A nanobody against a DUF192 domain-containing protein

A surface that mixes greasy side chains with charged ones poses a double problem: a partner must displace water from the former while keeping the latter solvated or paired. The site considered here, on a DUF192 domain-containing protein from Pseudomonadota, is such a surface, with tryptophan, methionine and leucine interspersed among arginines.

The target sequence is: MRRGVILRGGVPIVPLAWRADRPWSRMRGLLGRARLADGARQALWLVPCGSVHTAGMGYPLDIVFLDRGGRVLDCCEGVRPWRMRLGRGAHQTVEMAPGGIAALGPVRGEEWQWLRSEP

The binder is a nanobody, which starts as: QVQLVETGGGLVQPGGSLRLSCTASGFTLRDYWMNWVRQAPGKGLEWLSGIFFGGGFISYADSVKGRFTISRDNAKNTLYLQMNSLQPDDTAVYFCARLVVDFPGDKGKDEDYWGQGTQVTVSS

Computed backbone of the complex, before any changes:
Amino acid sequence: MRRGVILRGGVPIVPLAWRADRPWSRMRGLLGRARLADGARQALWLVPCGSVHTAGMGYPLDIVFLDRGGRVLDCCEGVRPWRMRLGRGAHQTVEMAPGGIAALGPVRGEEWQWLRSEP
Amino acid sequence: QVQLVETGGGLVQPGGSLRLSCTASGFTLRDYWMNWVRQAPGKGLEWLSGIFFGGGFISYADSVKGRFTISRDNAKNTLYLQMNSLQPDDTAVYFCARLVVDFPGDKGKDEDYWGQGTQVTVSS
């Protein structure tokens, strides 16, 4: 996975976001990975990804579904472990620990971008 | 009404294969998110694989990818797990589970359902 930041309208909103762009990693989300920091400090950006499952996780997730261009389609706060969520029309998905959606207040239609950062 | 019954467990040597079956009753298996989950002695639940919809969404845990294959037979209302290259670390009780899928705007009124499990033991 590659490290970067998430921008909203050119403004940084998540200072550390890992991008996974291999097909096989999209459906797992954070399964078996270290827990992200609570709130909007860290995120996982999944491309391509239109659905997320939390099977086997020990904590809930905040999930933002994006279209192909990075436009917010839907937000799901506190998705419990052992669940699947589908994002109608989604091509990208952002996962955060609990509190990320509350901190960022995503609005349907706003544009998010992931930019690679240097080590 | 809803029942899931796992069969096909047993004792197998390292490197061997087993096929588990999960027969569903009280619902049409094809329409649900069906999963295999295992629990090794003294360990928590480990999700292995899931299949959803008409088979368009299949996923595997990294620990079993390439060795295990999930499939189903809609005519028999039966879910399968083909397990190859079994190792002692695969020793566990294996469960079939129907887990809830939440759609946009739908809070999900269904419940999770689990089978009783079938023991798989991999040993010389």

All structures and binding effects described here are computed by a model, and none is measured. Residues are numbered sequentially along each chain, not by an antibody scheme.

At the start, the nanobody's CDR3 lies along target residues Arg83 to Leu86, where a loop runs into a strand. Trp33 of CDR1 and Phe52 of CDR2 meet target Met84, and framework residues Val37, Leu45 and Trp47 gather around target Trp82. Each mutant is compared with the working design, the best sequence up to that point.

The first mutant, Val100Pro, changes a CDR3 residue that rests against target Arg83. It outperforms the starting sequence in silico and becomes the working design. Pro100 keeps that contact and adds a main-chain hydrogen bond with target Met84. Farther along the loop, Phe103 now reaches target Arg88, and Pro104 meets target Phe65 and Asp74. Proline restricts backbone rotation, so it may hold CDR3 in a shape suited to the target strand.

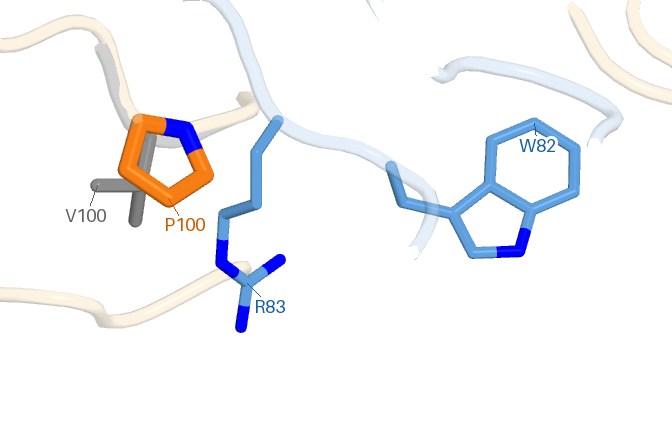
Val100Pro is shown with the old side chain in gray, the new one in orange, and target Trp82 and Arg83 in blue. These views use one predicted model apiece and draw its polar contacts as dashes; the text goes by what most predictions agree on, which may be fewer bonds.

Phe103Leu/Asp110Gln alters two CDR3 residues: a ring lying against target Leu86 and Arg88, and a carboxylate salt-bridged to target Arg80 and Arg83. The pair underperforms in silico. Leu103 retains only Leu86, Gln110 finds no stable partner, and binder Pro104 leaves target Phe65 and Cys76. Either the smaller side chain or the missing charge could be responsible.

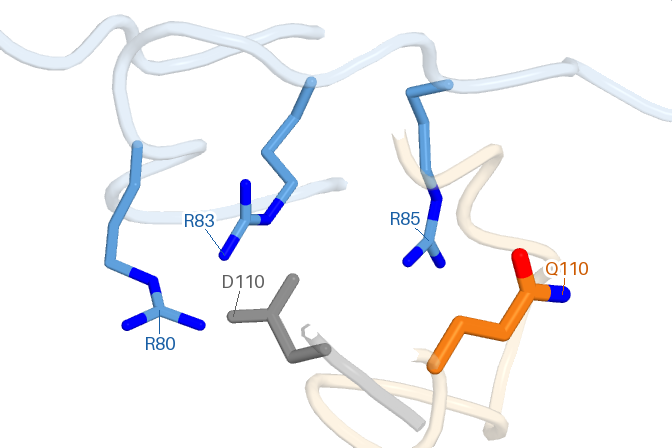
Asp110Gln is shown with target Arg80, Arg83 and Arg85.

In CDR1, Trp33Pro replaces an indole that touches target His53, Ala55, Arg83 and Met84. This mutant underperforms in silico by a wide margin. The model cannot place it reliably, so its contacts are unknown. Proline probably leaves much of that surface uncovered and may also distort the loop.

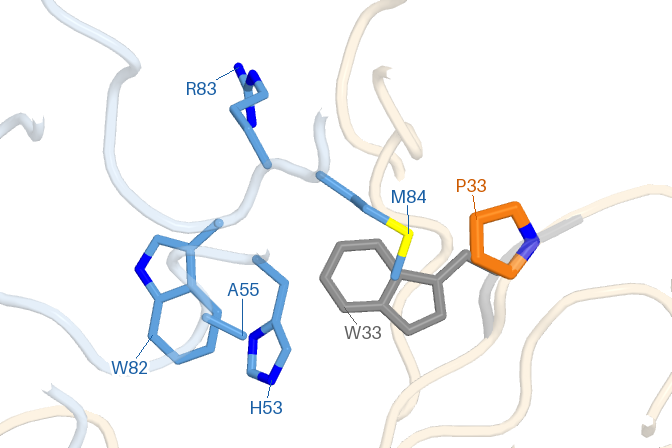
Trp33Pro is laid onto the working design's pose, beside target His53, Ala55, Arg83 and Met84.

Trp33Phe exchanges the same indole, with the same target neighbors, for a smaller aromatic ring. In silico, it underperforms the working design. Phe33 still meets target His53 and Met84 but misses Ala55 and Arg83, and binder Asp110 no longer nestles against Arg83. The milder penalty suggests that a phenyl ring does part of the job, while spanning the patch takes the full indole.

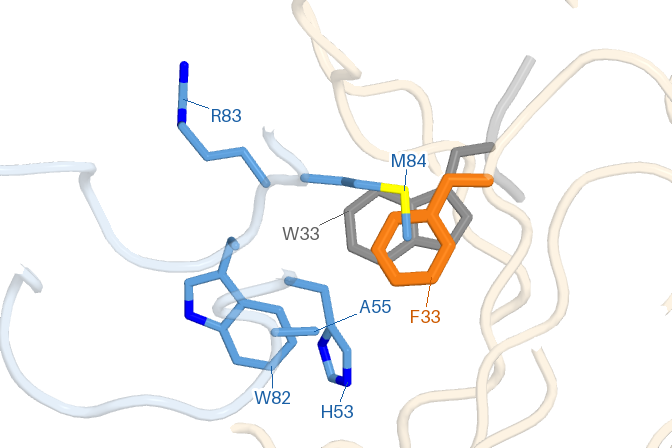
Trp33Phe appears among target His53, Ala55, Arg83 and Met84.

Pro104Arg changes the CDR3 residue that sits against target Phe65, Asp74 and Cys76. The mutant underperforms in silico. Arg104 forms a salt bridge with Asp74, and binder Asp102 gains one with target Arg85. However, the Phe65 and Cys76 contacts disappear, binder Phe103 leaves target Arg88, and the new positive charge lies near target Arg108. Lost packing and repulsion apparently outweigh the added ion pairs.

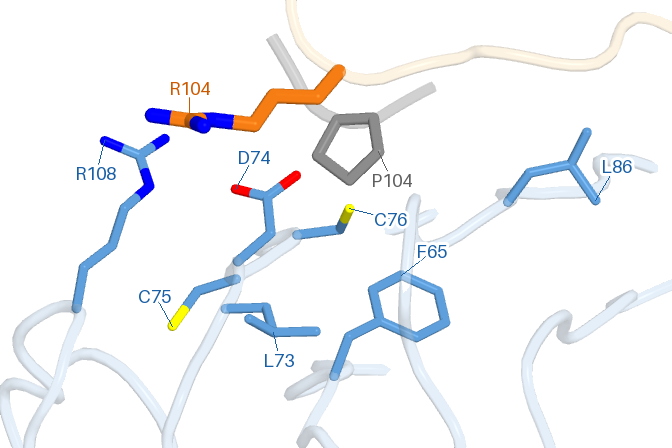
Pro104Arg is drawn with target Phe65, Asp74, Cys76 and Arg108.

Pro104Ala puts a methyl group in place of that proline ring beside target Phe65, Asp74 and Cys76. It greatly outperforms the working design in silico and is carried forward. Ala104 stays in touch with Phe65 and Asp74 and forms a main-chain hydrogen bond with target Leu86. Unlike proline, alanine has an amide hydrogen to donate, which probably lets the loop extend its pairing with the strand. Arginine has one too, so small size and neutrality seem to matter as well.

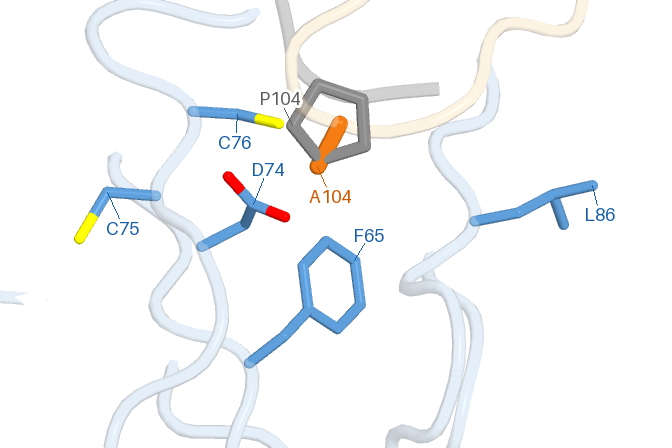
Pro104Ala is drawn with target Phe65, Asp74, Cys76 and Leu86.

Val101Met/Phe103Asp replaces a valine touching target Met84 and Leu86, along with the ring that covers target Leu86 and Arg88. Together, the substitutions underperform severely in silico. Met101 keeps the valine's partners, but Asp103 only grazes target Arg85 and Leu86, and framework Trp114 loses target Trp82. A carboxylate is plausibly a poor cover for leucine, although the longer methionine may share the blame.

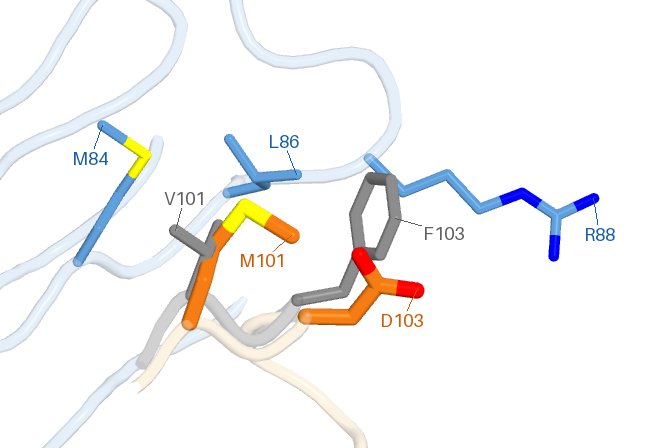
Val101Met and Phe103Asp are shown with target Met84, Leu86 and Arg88.

Phe103Glu changes only the ring over target Leu86 and Arg88. This mutant underperforms in silico. Glu103 touches Leu86 but makes no salt bridge with Arg88. Binder Asp106 also loses its own bridge to that arginine, and framework Trp47 parts from target Leu31. The position seems to favor a broad nonpolar face, even with a positive charge close by.

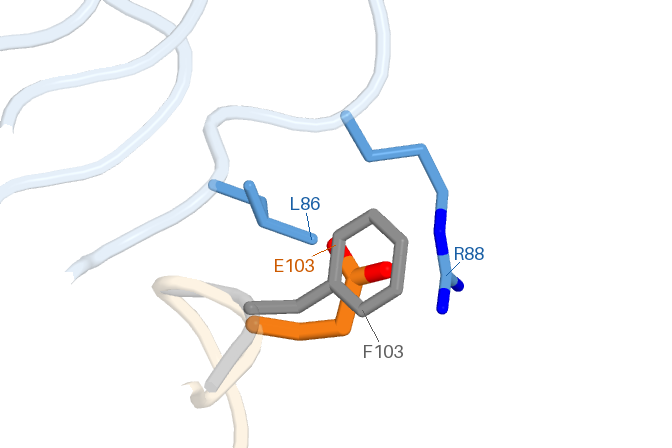
Phe103Glu appears beside target Leu86 and Arg88.

Gly55Ile/Asp102Ile changes a CDR2 glycine with no lasting target contact and a CDR3 aspartate that leans on target Arg85 while hydrogen-bonding through its main chain to Met84 and Leu86. The mutant outperforms the working design in silico, and both substitutions are kept. Ile55 has no steady partner, and Ile102 preserves the aspartate's contacts. Elsewhere, binder Asp110 gains a backbone hydrogen bond to target Arg80, while framework Trp47 loses target Leu31. Beta-branched isoleucine favors an extended backbone and may steady the pairing at position 102, but neither substitution is tested alone.

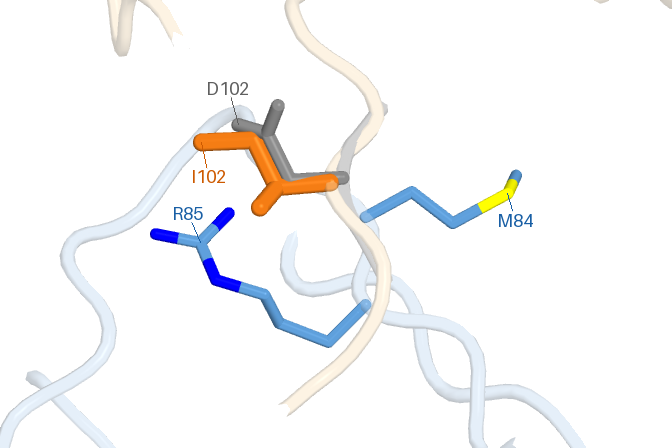
Asp102Ile is shown alongside target Met84 and Arg85.

Val101Lys introduces a long, charged side chain where valine meets target Met84 and Leu86. In silico, it underperforms heavily. Lys101 touches the same residues, but binder Asp110 loses its backbone hydrogen bonds to target Arg80 and Arg83, and framework Trp114 separates from target Trp82. Lysine is probably ill suited to a nonpolar spot flanked by arginines.

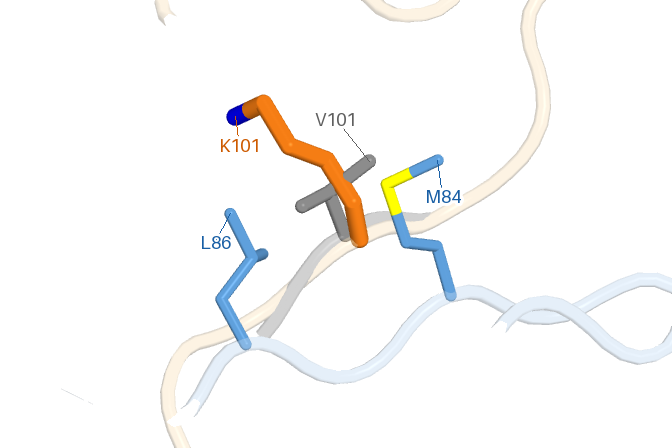
Val101Lys is shown with target Met84 and Leu86.

Asp112Gln neutralizes a CDR3 residue that forms a salt bridge with target Arg83. The mutant roughly matches the working design in silico and is not adopted. Gln112 merely brushes target Pro81, Trp82 and Arg83, and binder Asp110 loses its backbone hydrogen bonds to the target. The bridge from position 112 appears dispensable, perhaps because Asp110 also pairs with Arg83.

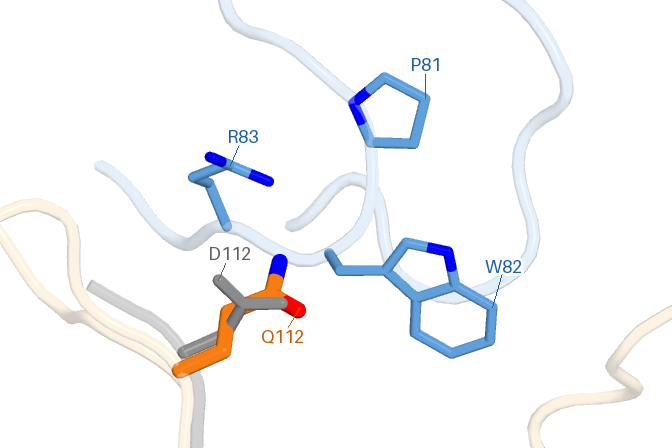
Asp112Gln is drawn near target Pro81, Trp82 and Arg83.

Phe103Glu/Asp112Ser replaces both the ring on target Leu86 and Arg88 and that same partner of target Arg83. The combination underperforms in silico. Glu103 keeps only Leu86, Ser112 hardly reaches Arg83, and binder Asp110 gives up its backbone hydrogen bonds and a salt bridge to target Arg85. The earlier single substitutions point to position 103 as the likelier cause, though serine at 112 is not tested separately.

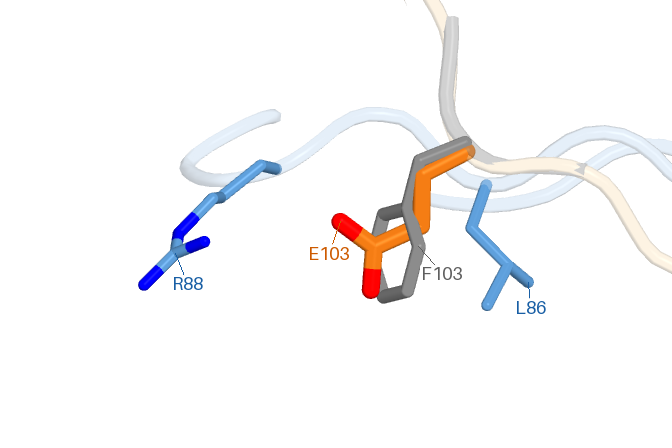
Phe103Glu, from the double mutant, is shown with target Leu86 and Arg88.

Phe52Asn/Phe103Leu exchanges two aromatic rings, one in CDR2 touching target Met84 and the other on target Leu86 and Arg88. It underperforms the working design in silico. Asn52 makes only glancing contact with Met84, whereas Leu103 here retains both partners. Reduced cover of the methionine is a reasonable explanation, but leucine may also fit less well than the ring it replaces.

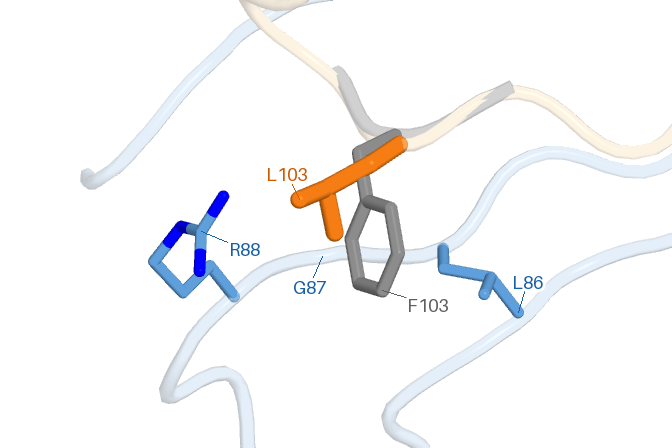
Phe103Leu appears with target Leu86, Gly87 and Arg88.

Asp106Ser/Asp110Ile replaces two CDR3 carboxylates. Asp106 pairs with target Arg88, while Asp110 bridges target Arg80, Arg83 and Arg85 and makes backbone hydrogen bonds to Arg80 and Arg83. The mutant underperforms in silico. Ser106 has no persistent contact, and Ile110 simply rests against Arg83. Binder Asp112 also loses its salt bridge, and framework Trp114 its contact with target Trp82. Leaving the arginines uncompensated is the likely cost, though it cannot be divided between the substitutions.

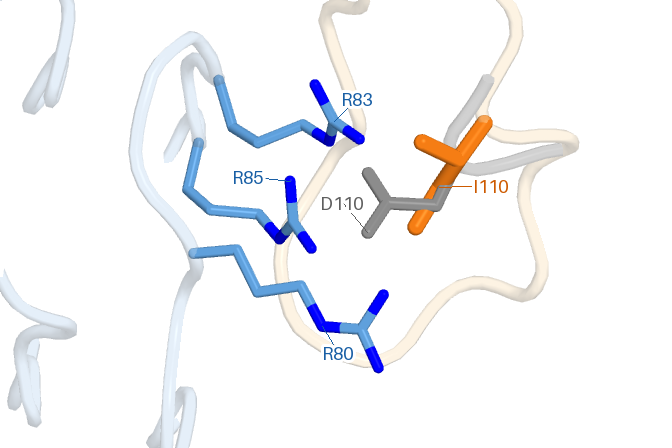
Asp110Ile is drawn with target Arg80, Arg83 and Arg85.

Trp33Arg/Asp106Trp changes the indole on target His53, Ala55, Arg83 and Met84, together with the aspartate paired with target Arg88. It underperforms drastically in silico, and no dependable model of the complex emerges. The result fits the other losses at position 33, but a bulky residue at 106 may contribute.

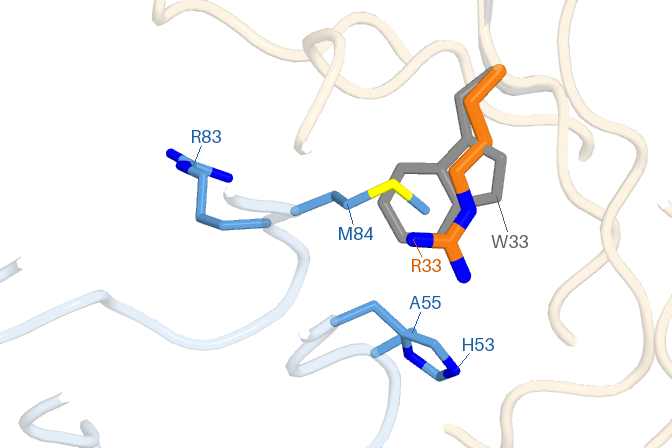
Trp33Arg is laid onto the working design's pose, with target His53, Ala55, Arg83 and Met84.

Asp110Trp places a large aromatic group where aspartate engages target Arg80, Arg83 and Arg85. This single substitution underperforms in silico by a large margin. Trp110 lies against Arg83 and Arg85, but the salt bridges and hydrogen bonds are gone and the nanobody shifts on the target. Binder Ile102, Asp112 and Trp114 lose their respective interactions with target Arg85, Arg83 and Trp82. Lost charge and added bulk probably act together, since the mutants carrying glutamine or isoleucine here suffer less.

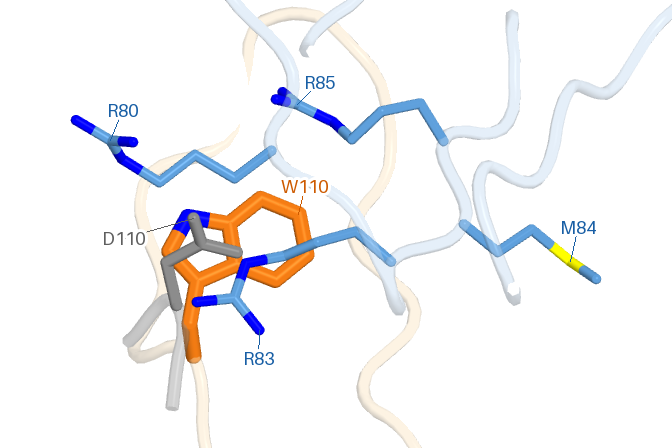
Asp110Trp is shown among target Arg80, Arg83, Met84 and Arg85.

Trp33Gln/Asp110Glu puts an amide in place of the indole on target His53, Ala55, Arg83 and Met84, and lengthens the carboxylate among the target arginines. In silico, the mutant strongly underperforms. Gln33 touches only Met84, and Glu110 bridges Arg83 and Arg85 but not Arg80. Binder Phe52 gains target His53, yet framework Leu45 and Trp114 leave target Trp82, and binder Asp112 loses its bridge. The missing indole could explain much of this, so the tolerance for glutamate at 110 remains unsettled.

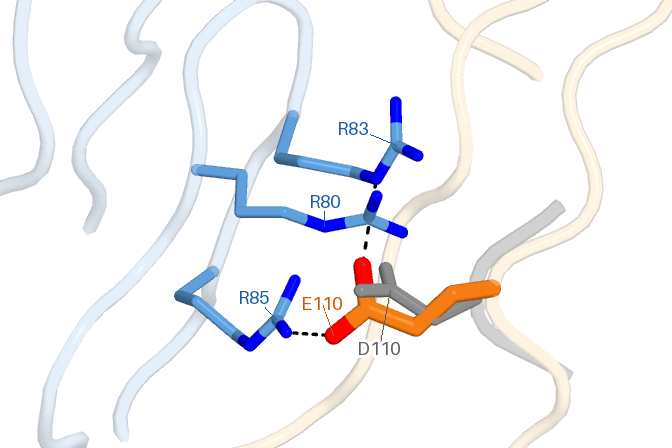
Asp110Glu appears beside target Arg80, Arg83 and Arg85.

The best design overall carries Gly55Ile/Val100Pro/Asp102Ile/Pro104Ala. It far outperforms the starting nanobody in silico, and its interface is predicted with confidence.

Its sequence is: QVQLVETGGGLVQPGGSLRLSCTASGFTLRDYWMNWVRQAPGKGLEWLSGIFFGIGFISYADSVKGRFTISRDNAKNTLYLQMNSLQPDDTAVYFCARLPVIFAGDKGKDEDYWGQGTQVTVSS

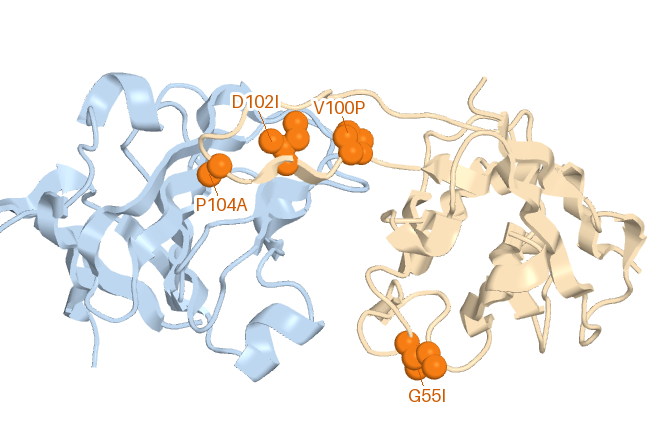
The final complex is shown with the target in pale blue, the binder in pale orange, and side chains that differ from the start as orange spheres.

Against this target, the predictions favor a CDR3 that pairs backbone to backbone with the strand from Met84 to Leu86. On the binder, that means proline at 100, a small residue with a free amide hydrogen at 104, and possibly isoleucine at 102, whose benefit is seen only together with Ile55. They also favor nonpolar cover around this pairing: tryptophan at 33, compact valine at 101, and phenylalanine at 103 and probably at 52. The framework residues around target Trp82 contribute contacts but are never varied.

For the target's arginines, the predictions favor aspartate at binder position 110 and perhaps at 106, while the charge at 112 appears optional. They disfavor shrinking Trp33, placing bulk at 110, and putting lysine at 101, an acid at 103 or arginine at 104. Charge appears to help where it faces the arginine cluster, and to hurt where it displaces nonpolar contact.